The target is a YlxR domain-containing protein from Bacillota, or possibly one domain of it. The binder is a 125-residue nanobody.

Target sequence: MKEKPLRLDCVNNIRKEKDSLLRIVLTPSGTVEVDPTGKMNGRGAYLTPDTQTLEKAIKTKRLEKTLGVVIDEKVYQKIRRYLVD

Starting binder: DVQLVESGGGLVNPGGSLRLSCAASGRTFSDYIMGWFRQAPGKEREFVVAISPRGKTLDAVSLEGRFTISRDNAKNTVYLQINSLRPEDTAVYYCASTDRPRPFLTPVPESYAYWGQGTLVTVSS

Computed backbone of the complex, before any changes:
């Protein structure tokens, strides 16, 4: 098994294996999308996909600051659908 | 070795219901994400629904909640309840499993390592 690259969890400011993180992407068309493939075009931000981290992201706006865009509540609701906890 | 075997496919009328089963063997799948995919003739394999070890589900929004996944970990078995069947639901349905615990539910086929042979569902027109 090949070692996986690390990415920064922008909410908790820790580096983790890319496979342990969920990517959120600002697409070239200007929409913010959940990217479970890790391969969508656009600027990406990563977070640990658990409820505590998502709530922190909402309160601190860390995803918005990282992506440089206001994020609609529907996007946060969409992220929540992917969480296993 | 690891094997997933789907059953329950067949010919049904529009508006009907069908329940598919996926029996797993060679490994206990209670800690893994299980999912259902389908492939209609001439189309790409399409995500239907997935379930986490704790029973949380993610379904394809385009399917309008007509597809419900469940799991019976004691029987190492996953089910797909299909309601309000339409002719466009005609497809081969595949059961799939991840090869390790995953931190999020995933609609991406490449995240799934084990696949069944498929079971054909035909909805008459």

Numbering runs sequentially along each chain, without an antibody scheme. The site on the target combines helical residues (Asp19, Ser20, Arg80, Arg81, Tyr82), the strand residue Leu22, and loop residues including Pro36, Thr37, Pro49, Leu83 and Val84. The nanobody reaches it with two of its binding loops, CDR2 and CDR3.

Nothing here is measured in a lab: every structure and outcome is a computed prediction. Each design is made from, and compared with, the best one so far, called the template.

## Design 1: I33V

Problem: Would I33V, in CDR1, hurt how this binder sticks to the target?

Solution: Yes, it is predicted to hurt. Binder Ile33 only grazes target Val84, yet with valine, one carbon smaller, the complex cannot be modelled reliably. So light a contact hardly explains the loss. The template keeps isoleucine.

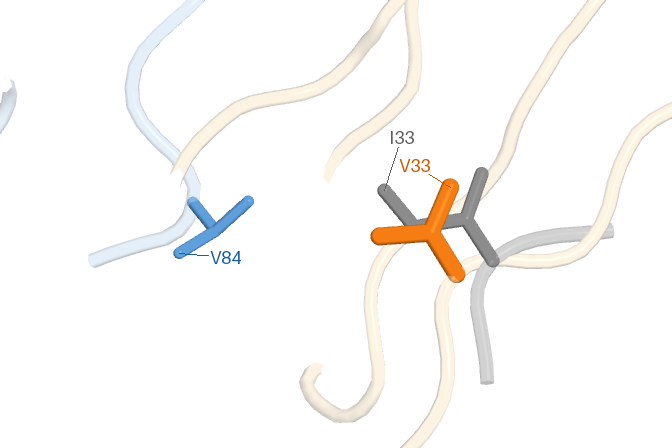
I33V beside target Val84, with the old side chain gray, the new one orange and the target's residues blue. In every panel, a dashed line is a polar contact in that particular model; only those that persist from model to model count as bonds in the text.

## Design 2: S52F and L105W

Problem: Does a variant with S52F in CDR2 and L105W in CDR3 lose affinity?

Solution: Yes, predicted affinity falls steeply. In the template, Ser52 rests against target Val84, while Leu105 lies against target Tyr82 and shares a backbone hydrogen bond with it. The variant has no dependable placement. Bulky rings may crowd the interface, though neither can be blamed separately, and both are dropped.

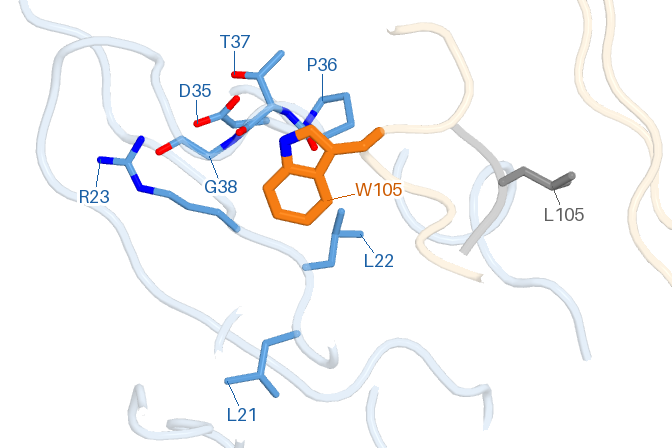
L105W overlaid on the template's pose, with target residues including Leu22, Pro36 and Thr37.

## Design 3: K56A

Problem: Is the version with K56A, in CDR2, a better binder than the template?

Solution: No, they are predicted to be on par. Binder Lys56 hydrogen-bonds to the backbone of target Arg80 and Leu83 and leans on Leu83, whereas alanine merely brushes target Leu83 and Val84. The lysine's bonds seem to add little, perhaps because water offers similar ones. The template is unchanged.

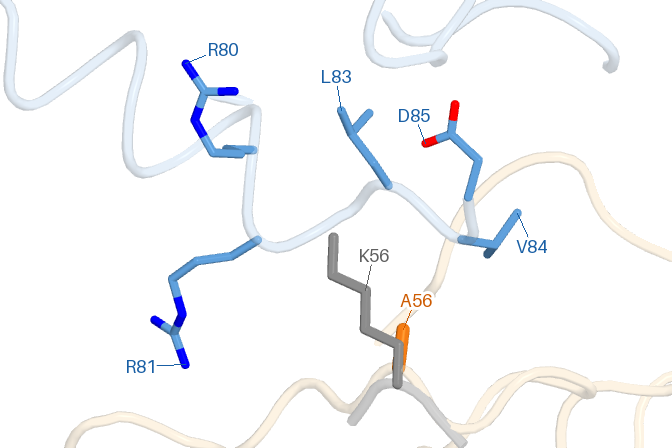
K56A with target Arg80, Arg81, Leu83, Val84 and Asp85.

## Design 4: I33T

Problem: Where does the CDR1 variant I33T stand relative to the template?

Solution: Far behind it in predicted binding. Binder Ile33 has just its faint contact with target Val84, and the threonine variant cannot be placed with confidence. Valine and threonine are both smaller, and the polar one fares worse, suggesting that hydrophobic bulk here supports the binding loops. Isoleucine stays.

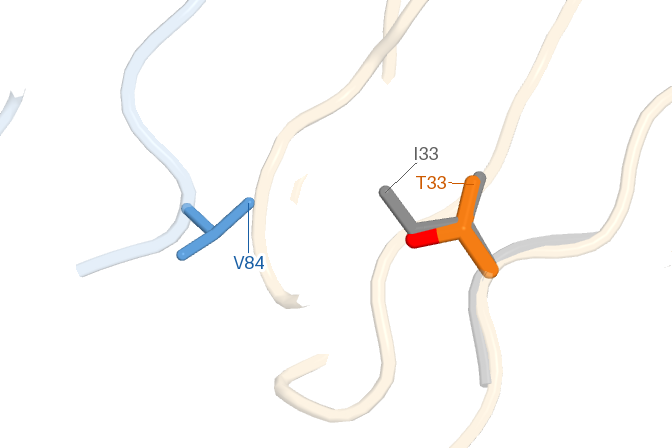
I33T overlaid on the template's pose, beside target Val84.

## Design 5: L58T

Problem: If the template acquires L58T in CDR2, which way would binding move?

Solution: Sharply downward, the prediction says. Binder Leu58 nestles against target Arg81 and Tyr82, where an arginine's hydrocarbon stem and an aromatic ring offer good partners for leucine. Short, polar threonine probably covers them poorly, though no trustworthy complex emerges to show it. The substitution is discarded.

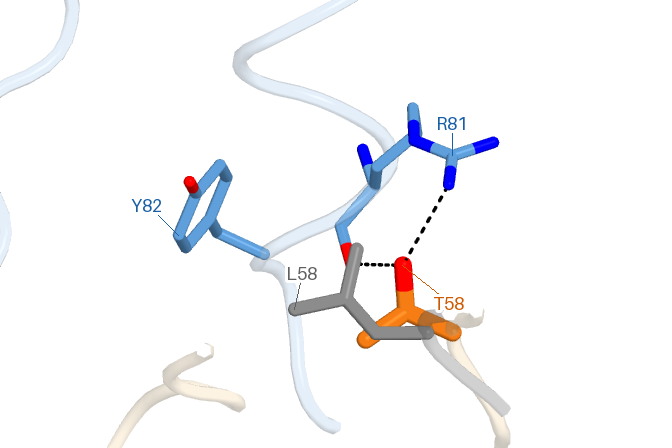
L58T with target Arg81 and Tyr82.

## Design 6: L105D

Problem: Would L105D, in CDR3, weaken the binder's hold?

Solution: Yes, it is expected to weaken it greatly. Binder Leu105 meets target Tyr82 through both packing and a backbone hydrogen bond, and with aspartate the binding arrangement becomes uncertain. Burying a charge in place of a hydrophobic group is a plausible cost. The template retains leucine.

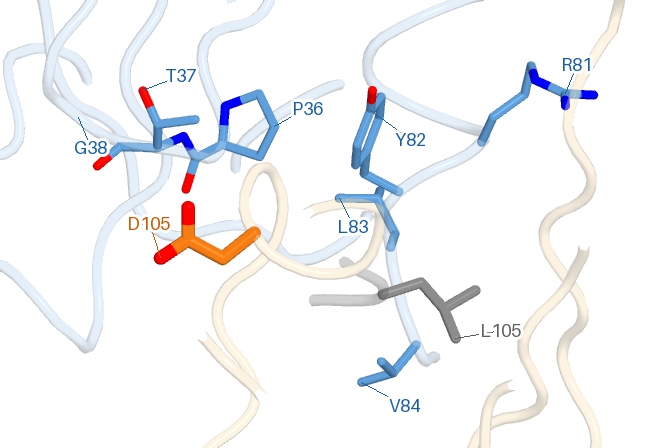
L105D overlaid on the template's pose, with target residues including Pro36, Tyr82 and Val84.

## Design 7: L58I

Problem: Does the CDR2 variant L58I lose affinity for the target?

Solution: Yes, affinity is predicted to drop. Isoleucine is as hydrophobic as the leucine that sits against target Arg81 and Tyr82, yet it yields no reliable complex. Like threonine, it branches next to the backbone, so shape probably matters here, with its greasiness perhaps explaining the milder loss. Binder Leu58 remains.

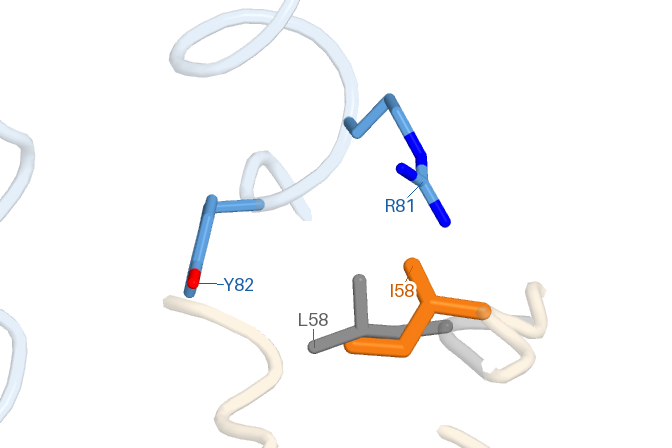
L58I with target Arg81 and Tyr82.

## Design 8: T57S

Problem: Does T57S, in CDR2, make a better binder than the template?

Solution: Yes, it is predicted to be the better binder. Binder Thr57 has no consistent target contact, and serine just grazes target Arg81. Meanwhile binder Lys56 gains packing against that arginine, and binder Arg100 loses its salt bridge to target Asp19. Removing a methyl group may let CDR2 settle more comfortably. T57S joins the template.

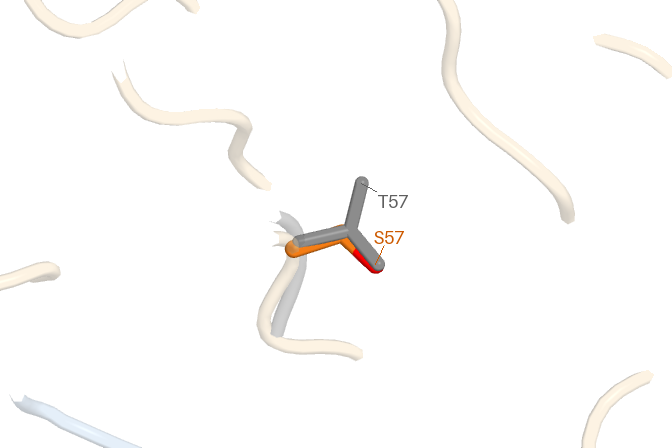
T57S, with no target residue near enough to be drawn.

## Design 9: K56L and P103S

Problem: Where does a variant with K56L in CDR2 and P103S in CDR3 stand against the template?

Solution: Behind it, as modelled. Binder Leu56 touches target Val84 but gives up lysine's hydrogen bonds to the target backbone and its packing against Arg81 and Leu83. Binder Ser103 keeps proline's contacts with target Ser20 and Pro49, though it may loosen the loop. Either substitution could be responsible, and neither is kept.

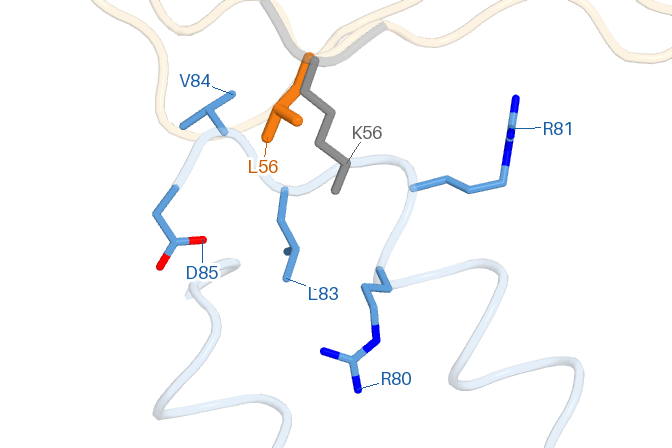
K56L with target Arg80, Arg81, Leu83, Val84 and Asp85.

## Design 10: S52A and K56R

Problem: If the template takes on both S52A and K56R in CDR2, which way would binding move?

Solution: Upward, according to the prediction. Binder Ala52 sits against target Val84 as serine does. Binder Arg56 preserves the hydrogen bonds to the backbone of target Arg80 and Leu83, and its packing shifts from target Arg81 and Leu83 to Leu83, Val84 and Asp85. A methyl group may suit the valine, and arginine's broad positive tip may suit the target's acidic chain end. The credit cannot be divided, and both enter the template.

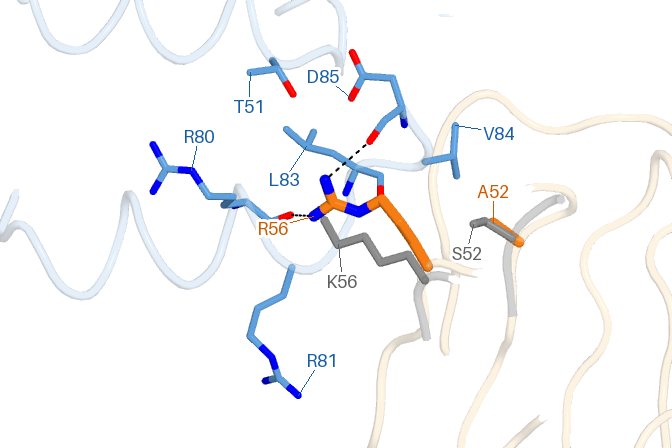
K56R and S52A with target residues including Arg80, Leu83, Val84 and Asp85.

## Design 11: P103L

Problem: Would P103L, in CDR3, hurt binding?

Solution: Yes, it is predicted to hurt badly. In this template Pro103 rests on target Ser20, while leucine reaches both that residue and target Pro49. The contacts therefore do not explain the loss. Proline's ring may hold CDR3 in a useful shape, and the template keeps it.

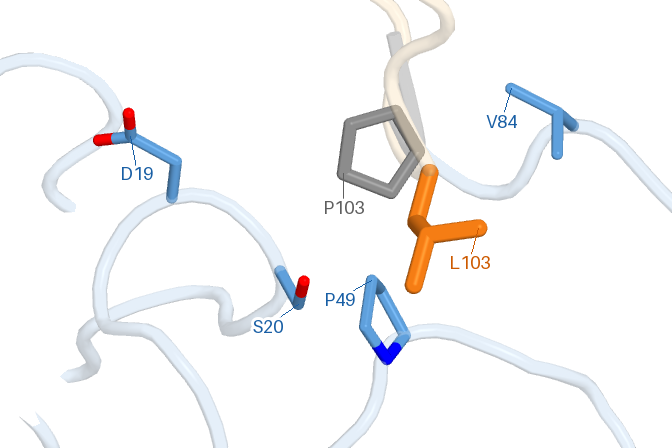
P103L with target Asp19, Ser20, Pro49 and Val84.

## Design 12: F104L

Problem: Does the CDR3 variant F104L give up affinity?

Solution: Yes, a great deal of predicted affinity is lost. Binder Phe104 fits among target Leu22, Pro36, Pro49 and Tyr82. Leucine still meets the others but no longer reaches Pro36. This hydrophobic patch seems to need the breadth of an aromatic ring, and phenylalanine stays.

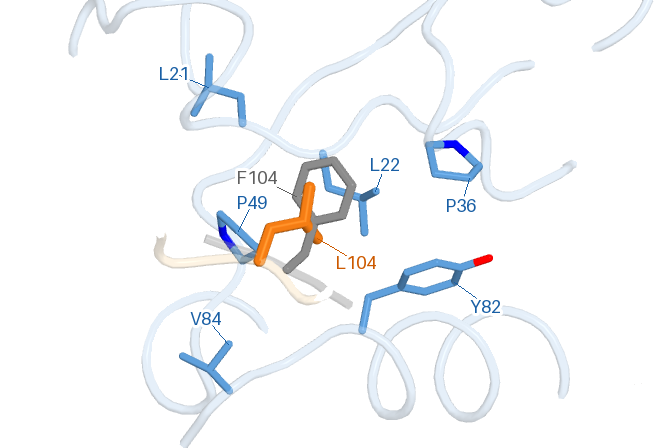
F104L with target residues including Leu22, Pro36, Pro49 and Tyr82.

## Design 13: R54W

Problem: Is the version with R54W, in CDR2, a better binder than the template?

Solution: No, it is computed to be far poorer. Arginine and tryptophan alike only skim target Val84, so the contacts offer no explanation. Losing a charge or fitting a large ring into the loop might be the cause. Binder Arg54 is retained.

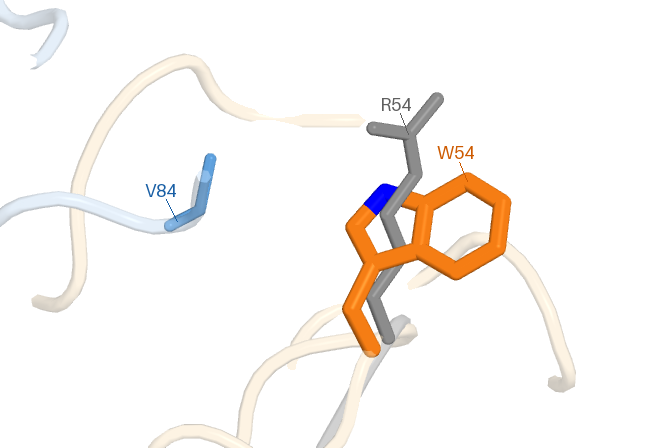
R54W beside target Val84.

## Design 14: S111H

Problem: Where does the CDR3 variant S111H stand relative to the template?

Solution: Far ahead of it in predicted binding. Binder Ser111 makes no lasting contact with the target, and histidine lightly brushes target Pro36. That is too little to account for so large a gain, so histidine may also steady CDR3. S111H is carried forward.

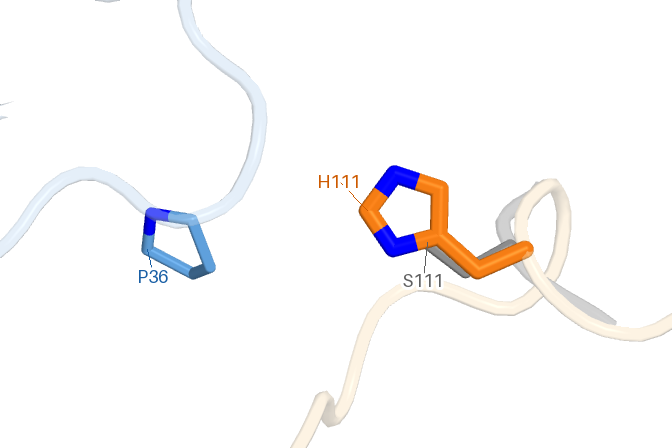
S111H beside target Pro36.

## Design 15: L105M

Problem: Suppose the template acquires L105M in CDR3: which way would binding move?

Solution: Steeply downward, by the prediction. Methionine keeps leucine's backbone hydrogen bond and packing with target Tyr82 and adds target Val84, while binder Phe104 gains target Leu21. The added contacts leave the loss unexplained. A flexible methionine may cost more to hold in place than a compact leucine. The template does not change.

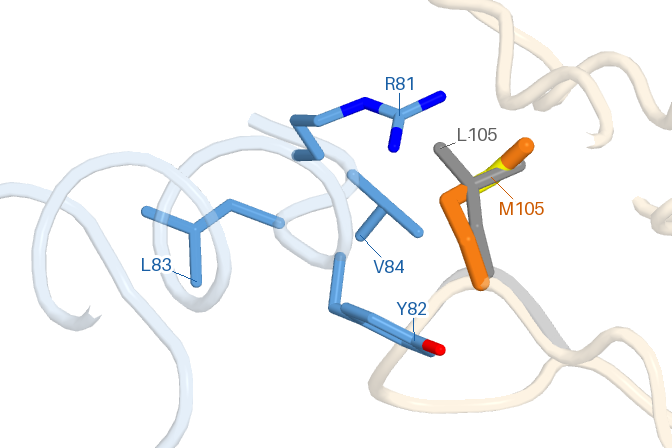
L105M with target Arg81, Tyr82, Leu83 and Val84.

## Design 16: L58Y and P107I

Problem: Would L58Y in CDR2, together with P107I in CDR3, hurt how the binder sticks?

Solution: Yes, the pair is predicted to hurt severely. In the template, Leu58 lies against target Arg81 and Tyr82, and Pro107 against target Pro36. The variant finds no convincing position. Tyrosine may be too large, or losing proline may relax CDR3, but the effects cannot be separated. Neither is adopted.

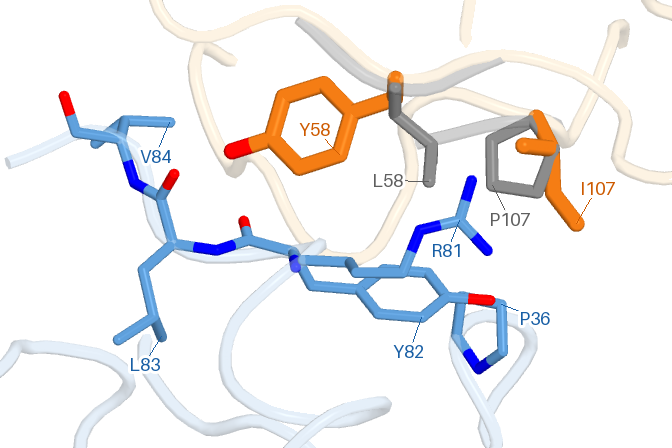
L58Y and P107I overlaid on the template's pose, with target residues including Pro36, Arg81 and Tyr82.

## What the target wants

The best overall is design 14, which carries S52A, K56R, T57S and S111H. It is predicted to bind far better than the starting nanobody, and its interface is modelled with confidence.

Final binder: DVQLVESGGGLVNPGGSLRLSCAASGRTFSDYIMGWFRQAPGKEREFVVAIAPRGRSLDAVSLEGRFTISRDNAKNTVYLQINSLRPEDTAVYYCASTDRPRPFLTPVPEHYAYWGQGTLVTVSS

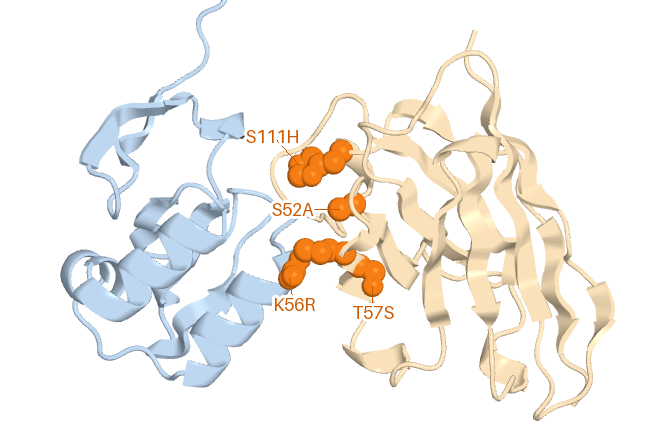
The whole final complex, with the target pale blue, the binder pale orange and the side chains that differ from the start as orange spheres.

In CDR3, the predictions favor closely fitted hydrophobic side chains: aromatic Phe104 among target Leu22, Pro36, Pro49 and Tyr82, and Leu105 against that tyrosine, with their backbones hydrogen-bonded. Proline is preferred at binder position 103, beside target Ser20 and Pro49. Binder Pro107 and Val108 cover target Pro36, and binder Arg100 again pairs with target Asp19 in the final model, though none of these three is tested alone.

In CDR2, they favor Leu58 against target Arg81 and Tyr82, serine at position 57, and small Ala52 together with long, positive Arg56 near the target's chain end. Binder Asp59, never varied, adds a salt bridge and a backbone hydrogen bond to target Arg81. At the binder's fringe, Ile33, Arg54 and His111 matter more than their faint contacts suggest.

The predictions argue against shrinking binder positions 33 or 104, branching next to the backbone at 58, leucine at 103, tryptophan at 54, and aspartate or methionine at 105. Extra contacts alone do not ensure better predicted binding, which appears to depend on side-chain shape and well-supported loops.